Binding a Strongylidae amidotransferase domain-containing protein

The target is an Asn/Gln amidotransferase domain-containing protein from Strongylidae, or possibly one domain of it.

Target sequence: MFRPEFAKQFMAIVEYYVDRKITKLRALEALRSFVTKVQDAAEYFEKENAWRISDERQILAMAEEALKANEKVAMKAATGHAKSLSKLRKLLVDRSNKRIEVEDAEKAIAMGLESLKKVQANVS

Starting minibinder sequence: SRIKELLKEAKKQGGLTDLLREFRKDLRDLAKEAKKSGSKEERERVREIMKEARELFKILLKAEQ

Computed backbone of the complex, before any changes:
């Protein structure tokens, strides 16, 4: 009887993560799900529309929309308020359905805040 | 081998250890829930998966040395 199907799909998930094709959060979700029911990893991520968004311009655009939609939090984050930065990062990751890696979200938020700071300076 | 290539790329990326440690914690939690309220079949499935995962953790985490 074939028993190692979990091990095969476990390794597939790990390979996708290492190859930056899925995020850490999506890898953990898949691993937890596969304990209950083993599935083909590629089919799972395709069905879930879970493949990582890696395009830097797309991520920045999403970050800028998140900042615009959350102007008060963005203003606090622009002053260096750590809790506000963490909140924006979580919002961006959540808005992407966990398809943006946390480090990429951090970078994009920082870039969007720099643009926001320049606009503020010009207005004042 | 494929495992060696994977581990080489994992060292560059730097996140595999954290992923595996978080999954190991999740797996322990799932095993606790299966013991409390799982069916016999669910408990057996989780037990088998724990055995397989331990072997995979050994292979993948050993490379950190």

Every structure and ranking here is computed, and none reflects a measured affinity.

What happens when the binder takes F23Y, in its second helix?

Prediction: The candidate ranks far worse than the starting design. F23 sits among the target's F6, F10, L31 and V35. Tyrosine hydrogen-bonds to the L31 backbone but loses F6, and binder L20 leaves target F10. A hydroxyl probably fits poorly in so hydrophobic a patch.

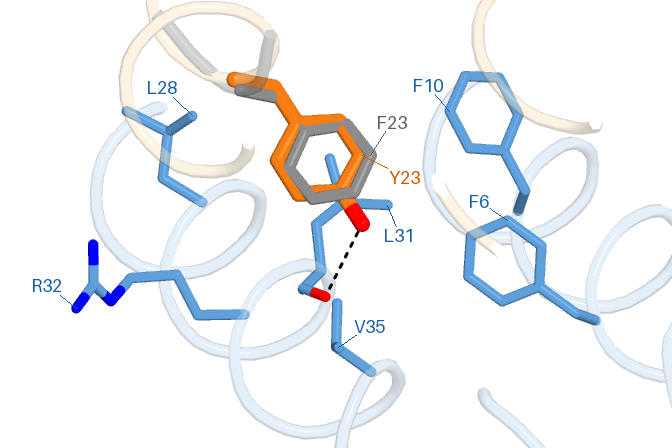
F23Y near target F6, F10, L31 and V35, with the old side chain gray, the new one orange and target residues blue. In every panel, a dashed line is a polar contact in that particular model; only those that persist from model to model count as bonds in the text.

How do E9F in the first helix and L56M in the third fare together?

Prediction: They rank far worse. Binder E9 originally touches target V18, while L56 lies against target A7, F10 and M11. The candidate cannot be placed reliably on the target, so neither substitution's effect can be traced.

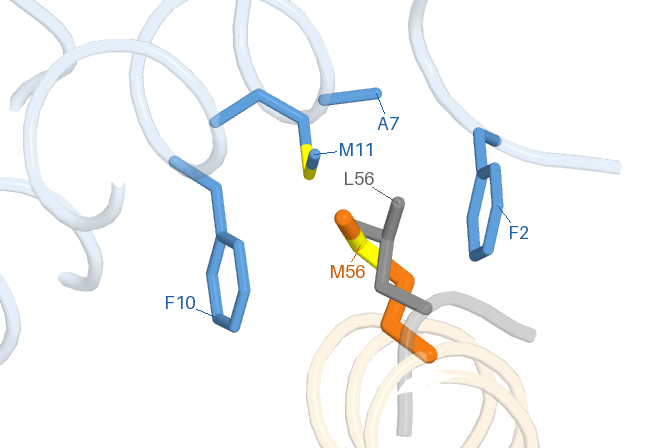
L56M with target F2, A7, F10 and M11.

What about Q13P in the first helix with I49V in the third?

Prediction: This pair ranks far worse. Proline gives up Q13's contact and backbone hydrogen bond with target Y17, though binder G14 forms a bond to that residue. Valine keeps I49's partners, target F6 and V35. Binder A10 also loses target V18, so proline may distort the helix, but the substitutions are not tested separately.

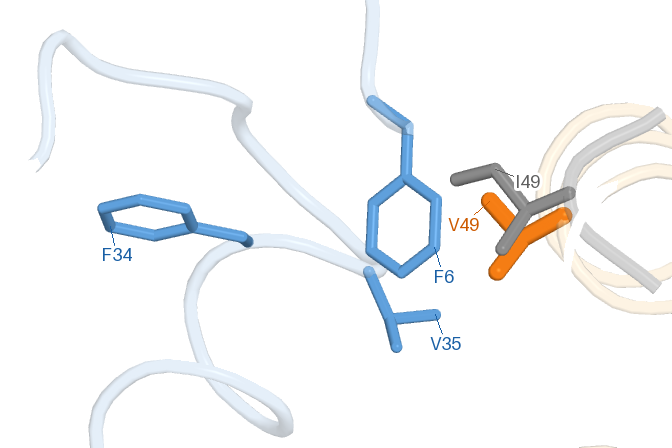
I49V with target F6, F34 and V35.

How does L27I in the second helix do alongside L56H?

Prediction: The result ranks far worse, with no dependable bound arrangement. Binder L27 originally meets target V35. Isoleucine alters the shape there, while histidine brings polarity to the hydrophobic site at target A7, F10 and M11. Either could be responsible.

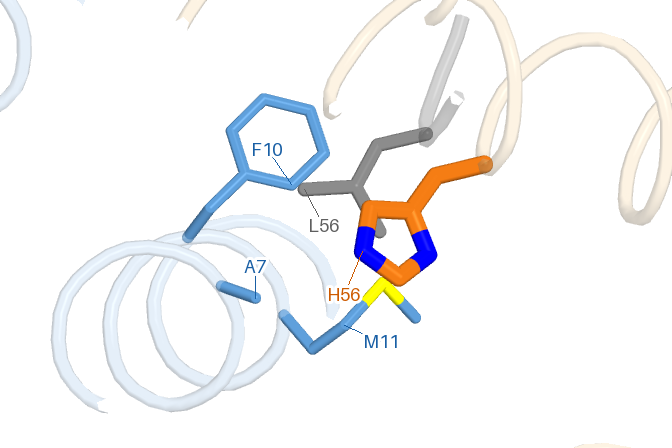
L56H with target A7, F10 and M11.

What comes of combining L6G in the first helix with I49W?

Prediction: The combination ranks far worse, and its position on the target is uncertain. Glycine removes the side chain that meets target E15 and V18 and tends to loosen helices. Tryptophan may be too bulky beside target F6 and V35. Their effects cannot be separated.

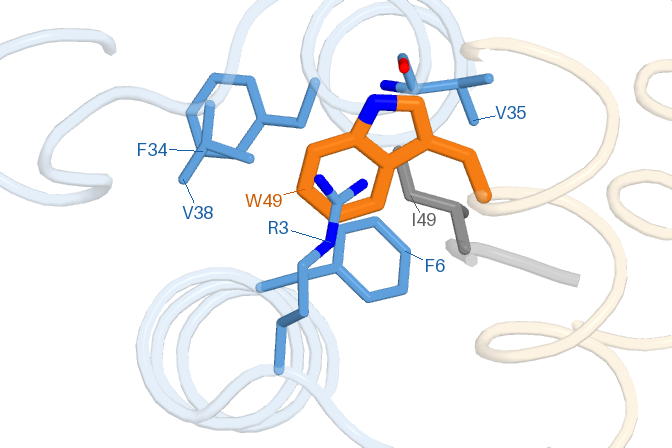
I49W with target R3, F6, F34, V35 and V38.

What does G15D do at the start of the second helix?

Prediction: It ranks better and becomes the running best. Glycine only grazes target Y17, whereas aspartate rests against it. The first helix's contacts also rearrange: binder R2 gains a salt bridge to target D19, I3 meets target E15, and L6 trades E15 for D19. Binder E9 loses target V18, and Q13 its hydrogen bond to Y17. The benefit may come from these changes, or from aspartate's tendency to stabilize the beginning of a helix.

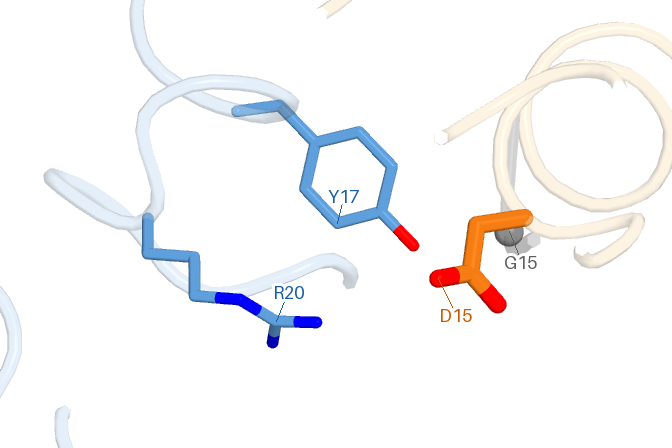
G15D with target Y17 and R20.

With D15 carried forward, how does L19F fare in the second helix?

Prediction: It ranks far worse than the running best. Phenylalanine keeps leucine's contacts with target Y17 and L28 and adds A27 and L31, but binder D15 loses Y17. The ring may crowd this site, and touching more residues need not mean fitting better.

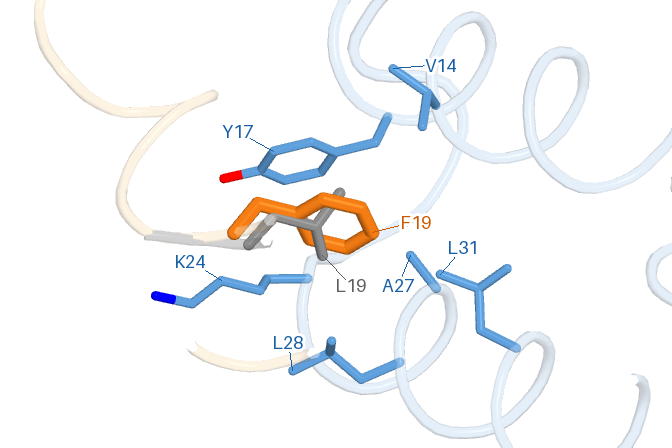
L19F with target V14, Y17, K24, A27, L28 and L31.

Where does L7H, in the first helix, leave the design?

Prediction: It ranks far worse. Leucine touches target V18, while histidine finds no lasting partner. Binder L6 also loses V18, and R2 its bridge to target D19. Although binder D15 gains a salt bridge to target R20, the first helix seems to need its hydrophobic support.

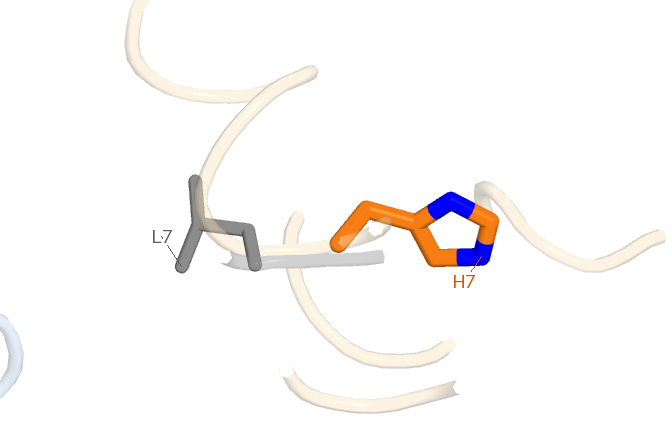
L7H, with the old binder laid onto the new pose and no target residue near enough to draw.

What follows from the charge reversal E22R in the second helix?

Prediction: A far worse ranking follows. Glutamate forms a salt bridge with target K24 and lies against L28. Arginine holds no consistent contact, and the binder shifts on the target, plausibly because attraction to K24 becomes repulsion.

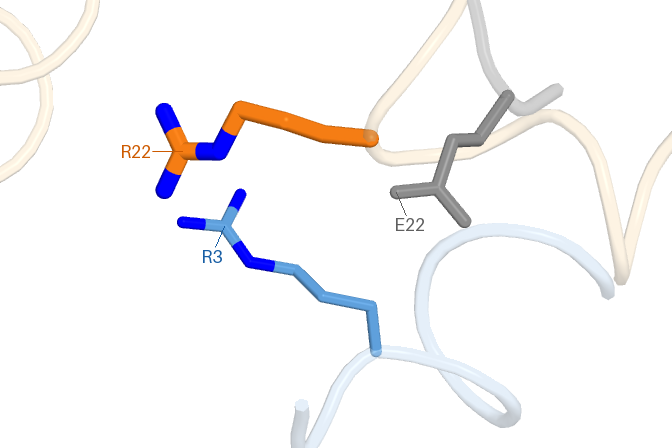
E22R and target R3, with the old binder laid onto the new pose.

How does L6I fare with R45H in the third helix?

Prediction: Together they rank far worse. Binder R45 only brushes target V35 and T36, and histidine adds a hydrogen bond to the V35 backbone. Isoleucine keeps target V18 but loses D19, and binder L7 leaves V18. This candidate alone cannot show which substitution matters.

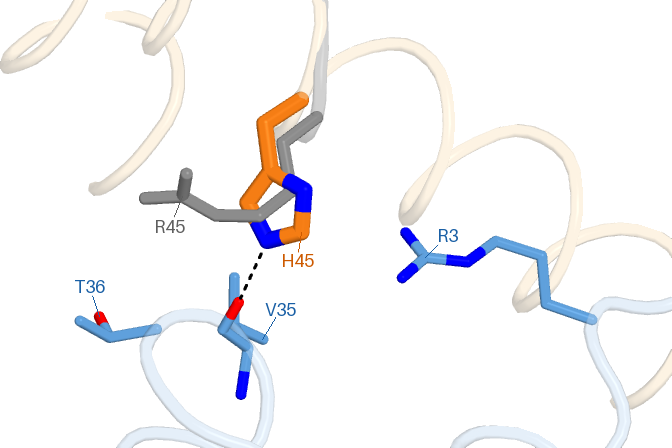
R45H with target R3, V35 and T36.

What is the effect of F57Y in the third helix?

Prediction: The design ranks far worse and has no reliable placement. Binder F57 contacts target F10. As at binder position 23, a hydroxyl near this aromatic residue may be hard to accommodate, though there are no trustworthy new contacts to confirm that.

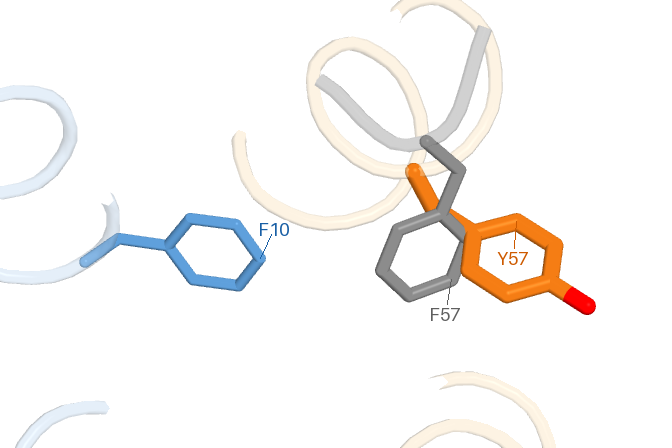
F57Y with target F10.

And A10V in the first helix with L30V in the second?

Prediction: These rank far worse, leaving the bound arrangement in doubt. Binder A10 lies against target V18, and L30 against target R32 and V35. Valine enlarges one side chain, shortens the other and suits helices less well than either, but the cause is unresolved.

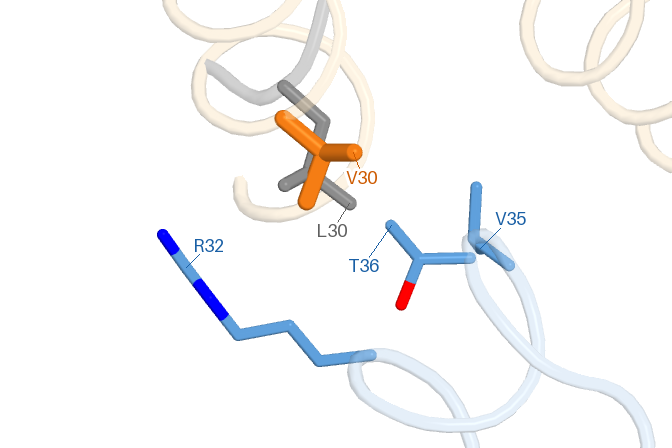
L30V with target R32, V35 and T36.

How do E52A and L56V, both in the third helix, compare?

Prediction: The candidate ranks far worse. Alanine loses E52's hydrogen bond to the target A7 backbone and only skims R3, F6 and A7. Valine retains target A7, F10 and M11, but binder L60 loses F10. Shortening both side chains may loosen this helix's fit.

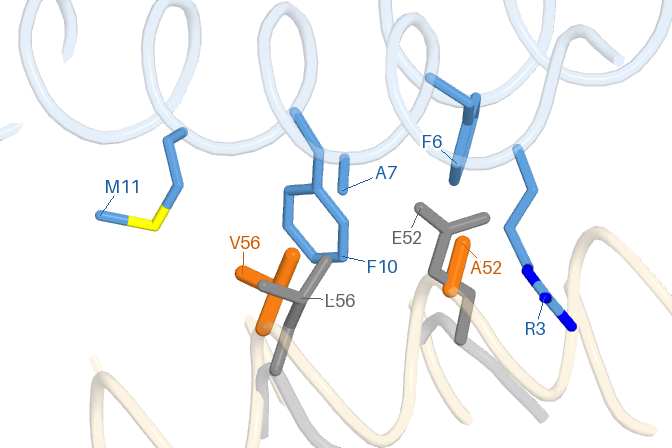
L56V and E52A with target R3, F6, A7, F10 and M11.

What does L6I do by itself?

Prediction: Alone, it also ranks far worse. Isoleucine again keeps target V18 and loses D19. Binder L7 leaves V18, R2 loses its bridge to D19, and L60 leaves target V14, while D15 gains a bridge to target R20. Branching close to the backbone probably unsettles the first helix, and could account for the earlier result with R45H.

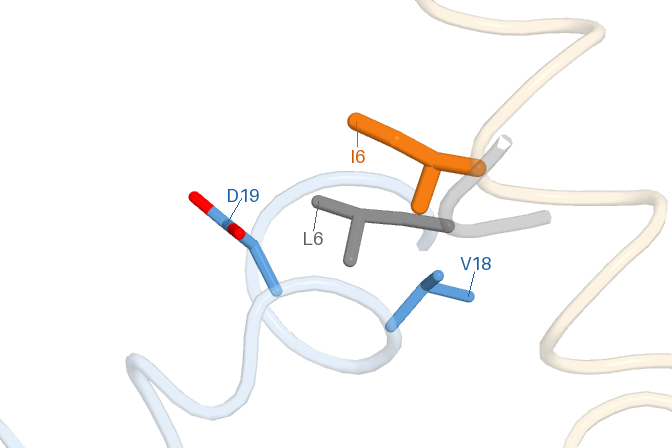
L6I with target V18 and D19.

How does R45Q fare?

Prediction: It ranks worse. Glutamine replaces arginine's faint contact with hydrogen bonds to the backbone of target V35 and T36. These apparent gains do not explain the drop.

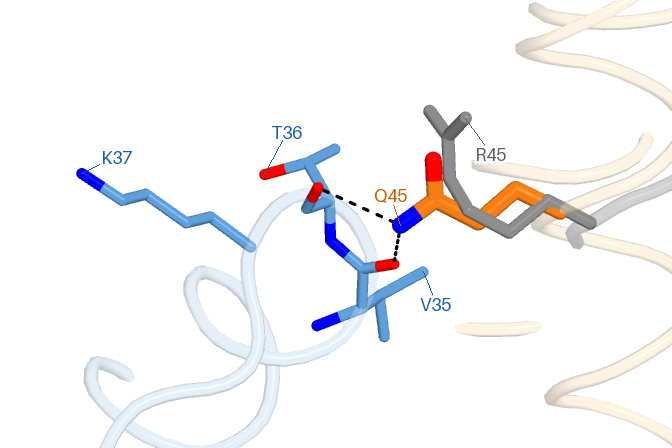
R45Q with target V35, T36 and K37.

What happens with L30M and E52Q together?

Prediction: The pair ranks better, and both substitutions join D15 in the running best. Methionine keeps target V35 but loses R32. Glutamine exchanges glutamate's contact and hydrogen bond at target A7 for contacts with F2, R3 and F6 and a bond to the R3 backbone. A neutral amide may suit this partly aromatic site, although neither substitution can be credited alone.

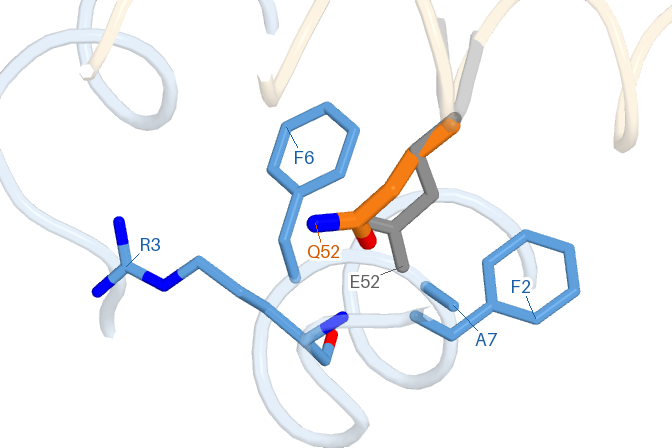
E52Q with target F2, R3, F6 and A7.

What does E9R do in this setting?

Prediction: It ranks worse than the running best. Binder E9 has no persistent target contact here, and arginine gains a salt bridge to target D19. However, binder R2 and L6 move from D19 to target E15, which binder I3 loses. The new bridge may simply displace useful contacts.

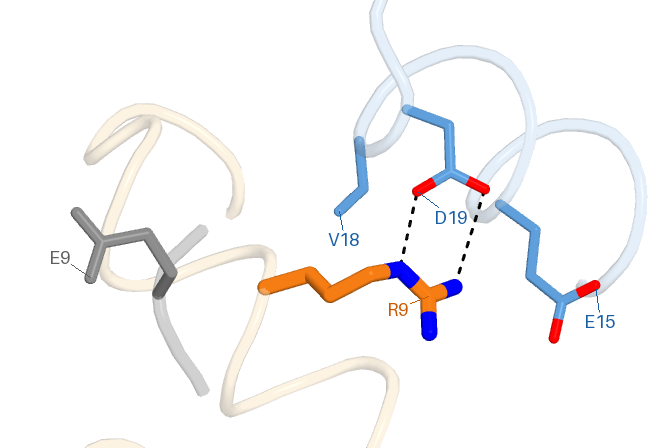
E9R with target E15, V18 and D19, the old binder laid onto the new pose.

The overall best carries G15D, L30M and E52Q. It ranks better than the start, and its interface is predicted with confidence.

Final sequence: SRIKELLKEAKKQGDLTDLLREFRKDLRDMAKEAKKSGSKEERERVREIMKQARELFKILLKAEQ

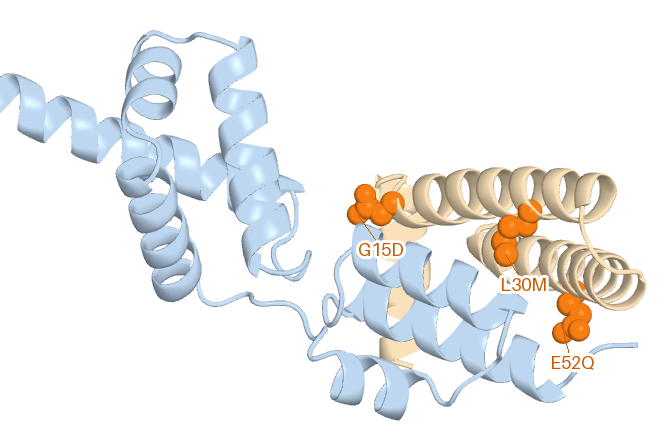
The final complex, target pale blue and binder pale orange, with side chains that differ from the start as orange spheres.

The predictions favor a closely fitted hydrophobic center. Binder F23, I49, L56, F57 and L60 cover the target patch formed by F6, A7, F10, M11, V14, L31 and V35, with plain phenylalanine preferred to tyrosine at 23 and 57. Binder L6, L7 and A10 meet target V18, and L19 lies between target Y17 and L28. Leucine is favored over the alternatives tried at 6, 7 and 19.

Around that center, the predictions favor binder D15 beside target Y17, acidic E22 facing target K24, and the pairing of M30 at target V35 with Q52 near target F2, R3 and F6. Salt bridges from binder R2 to target D19 and binder D26 to target R32 are also modelled, though neither binder position is varied. The rankings argue against polar groups in the hydrophobic contacts, extra bulk at binder position 19, a positive charge at 22, and counting on a new hydrogen bond or salt bridge to improve the design by itself.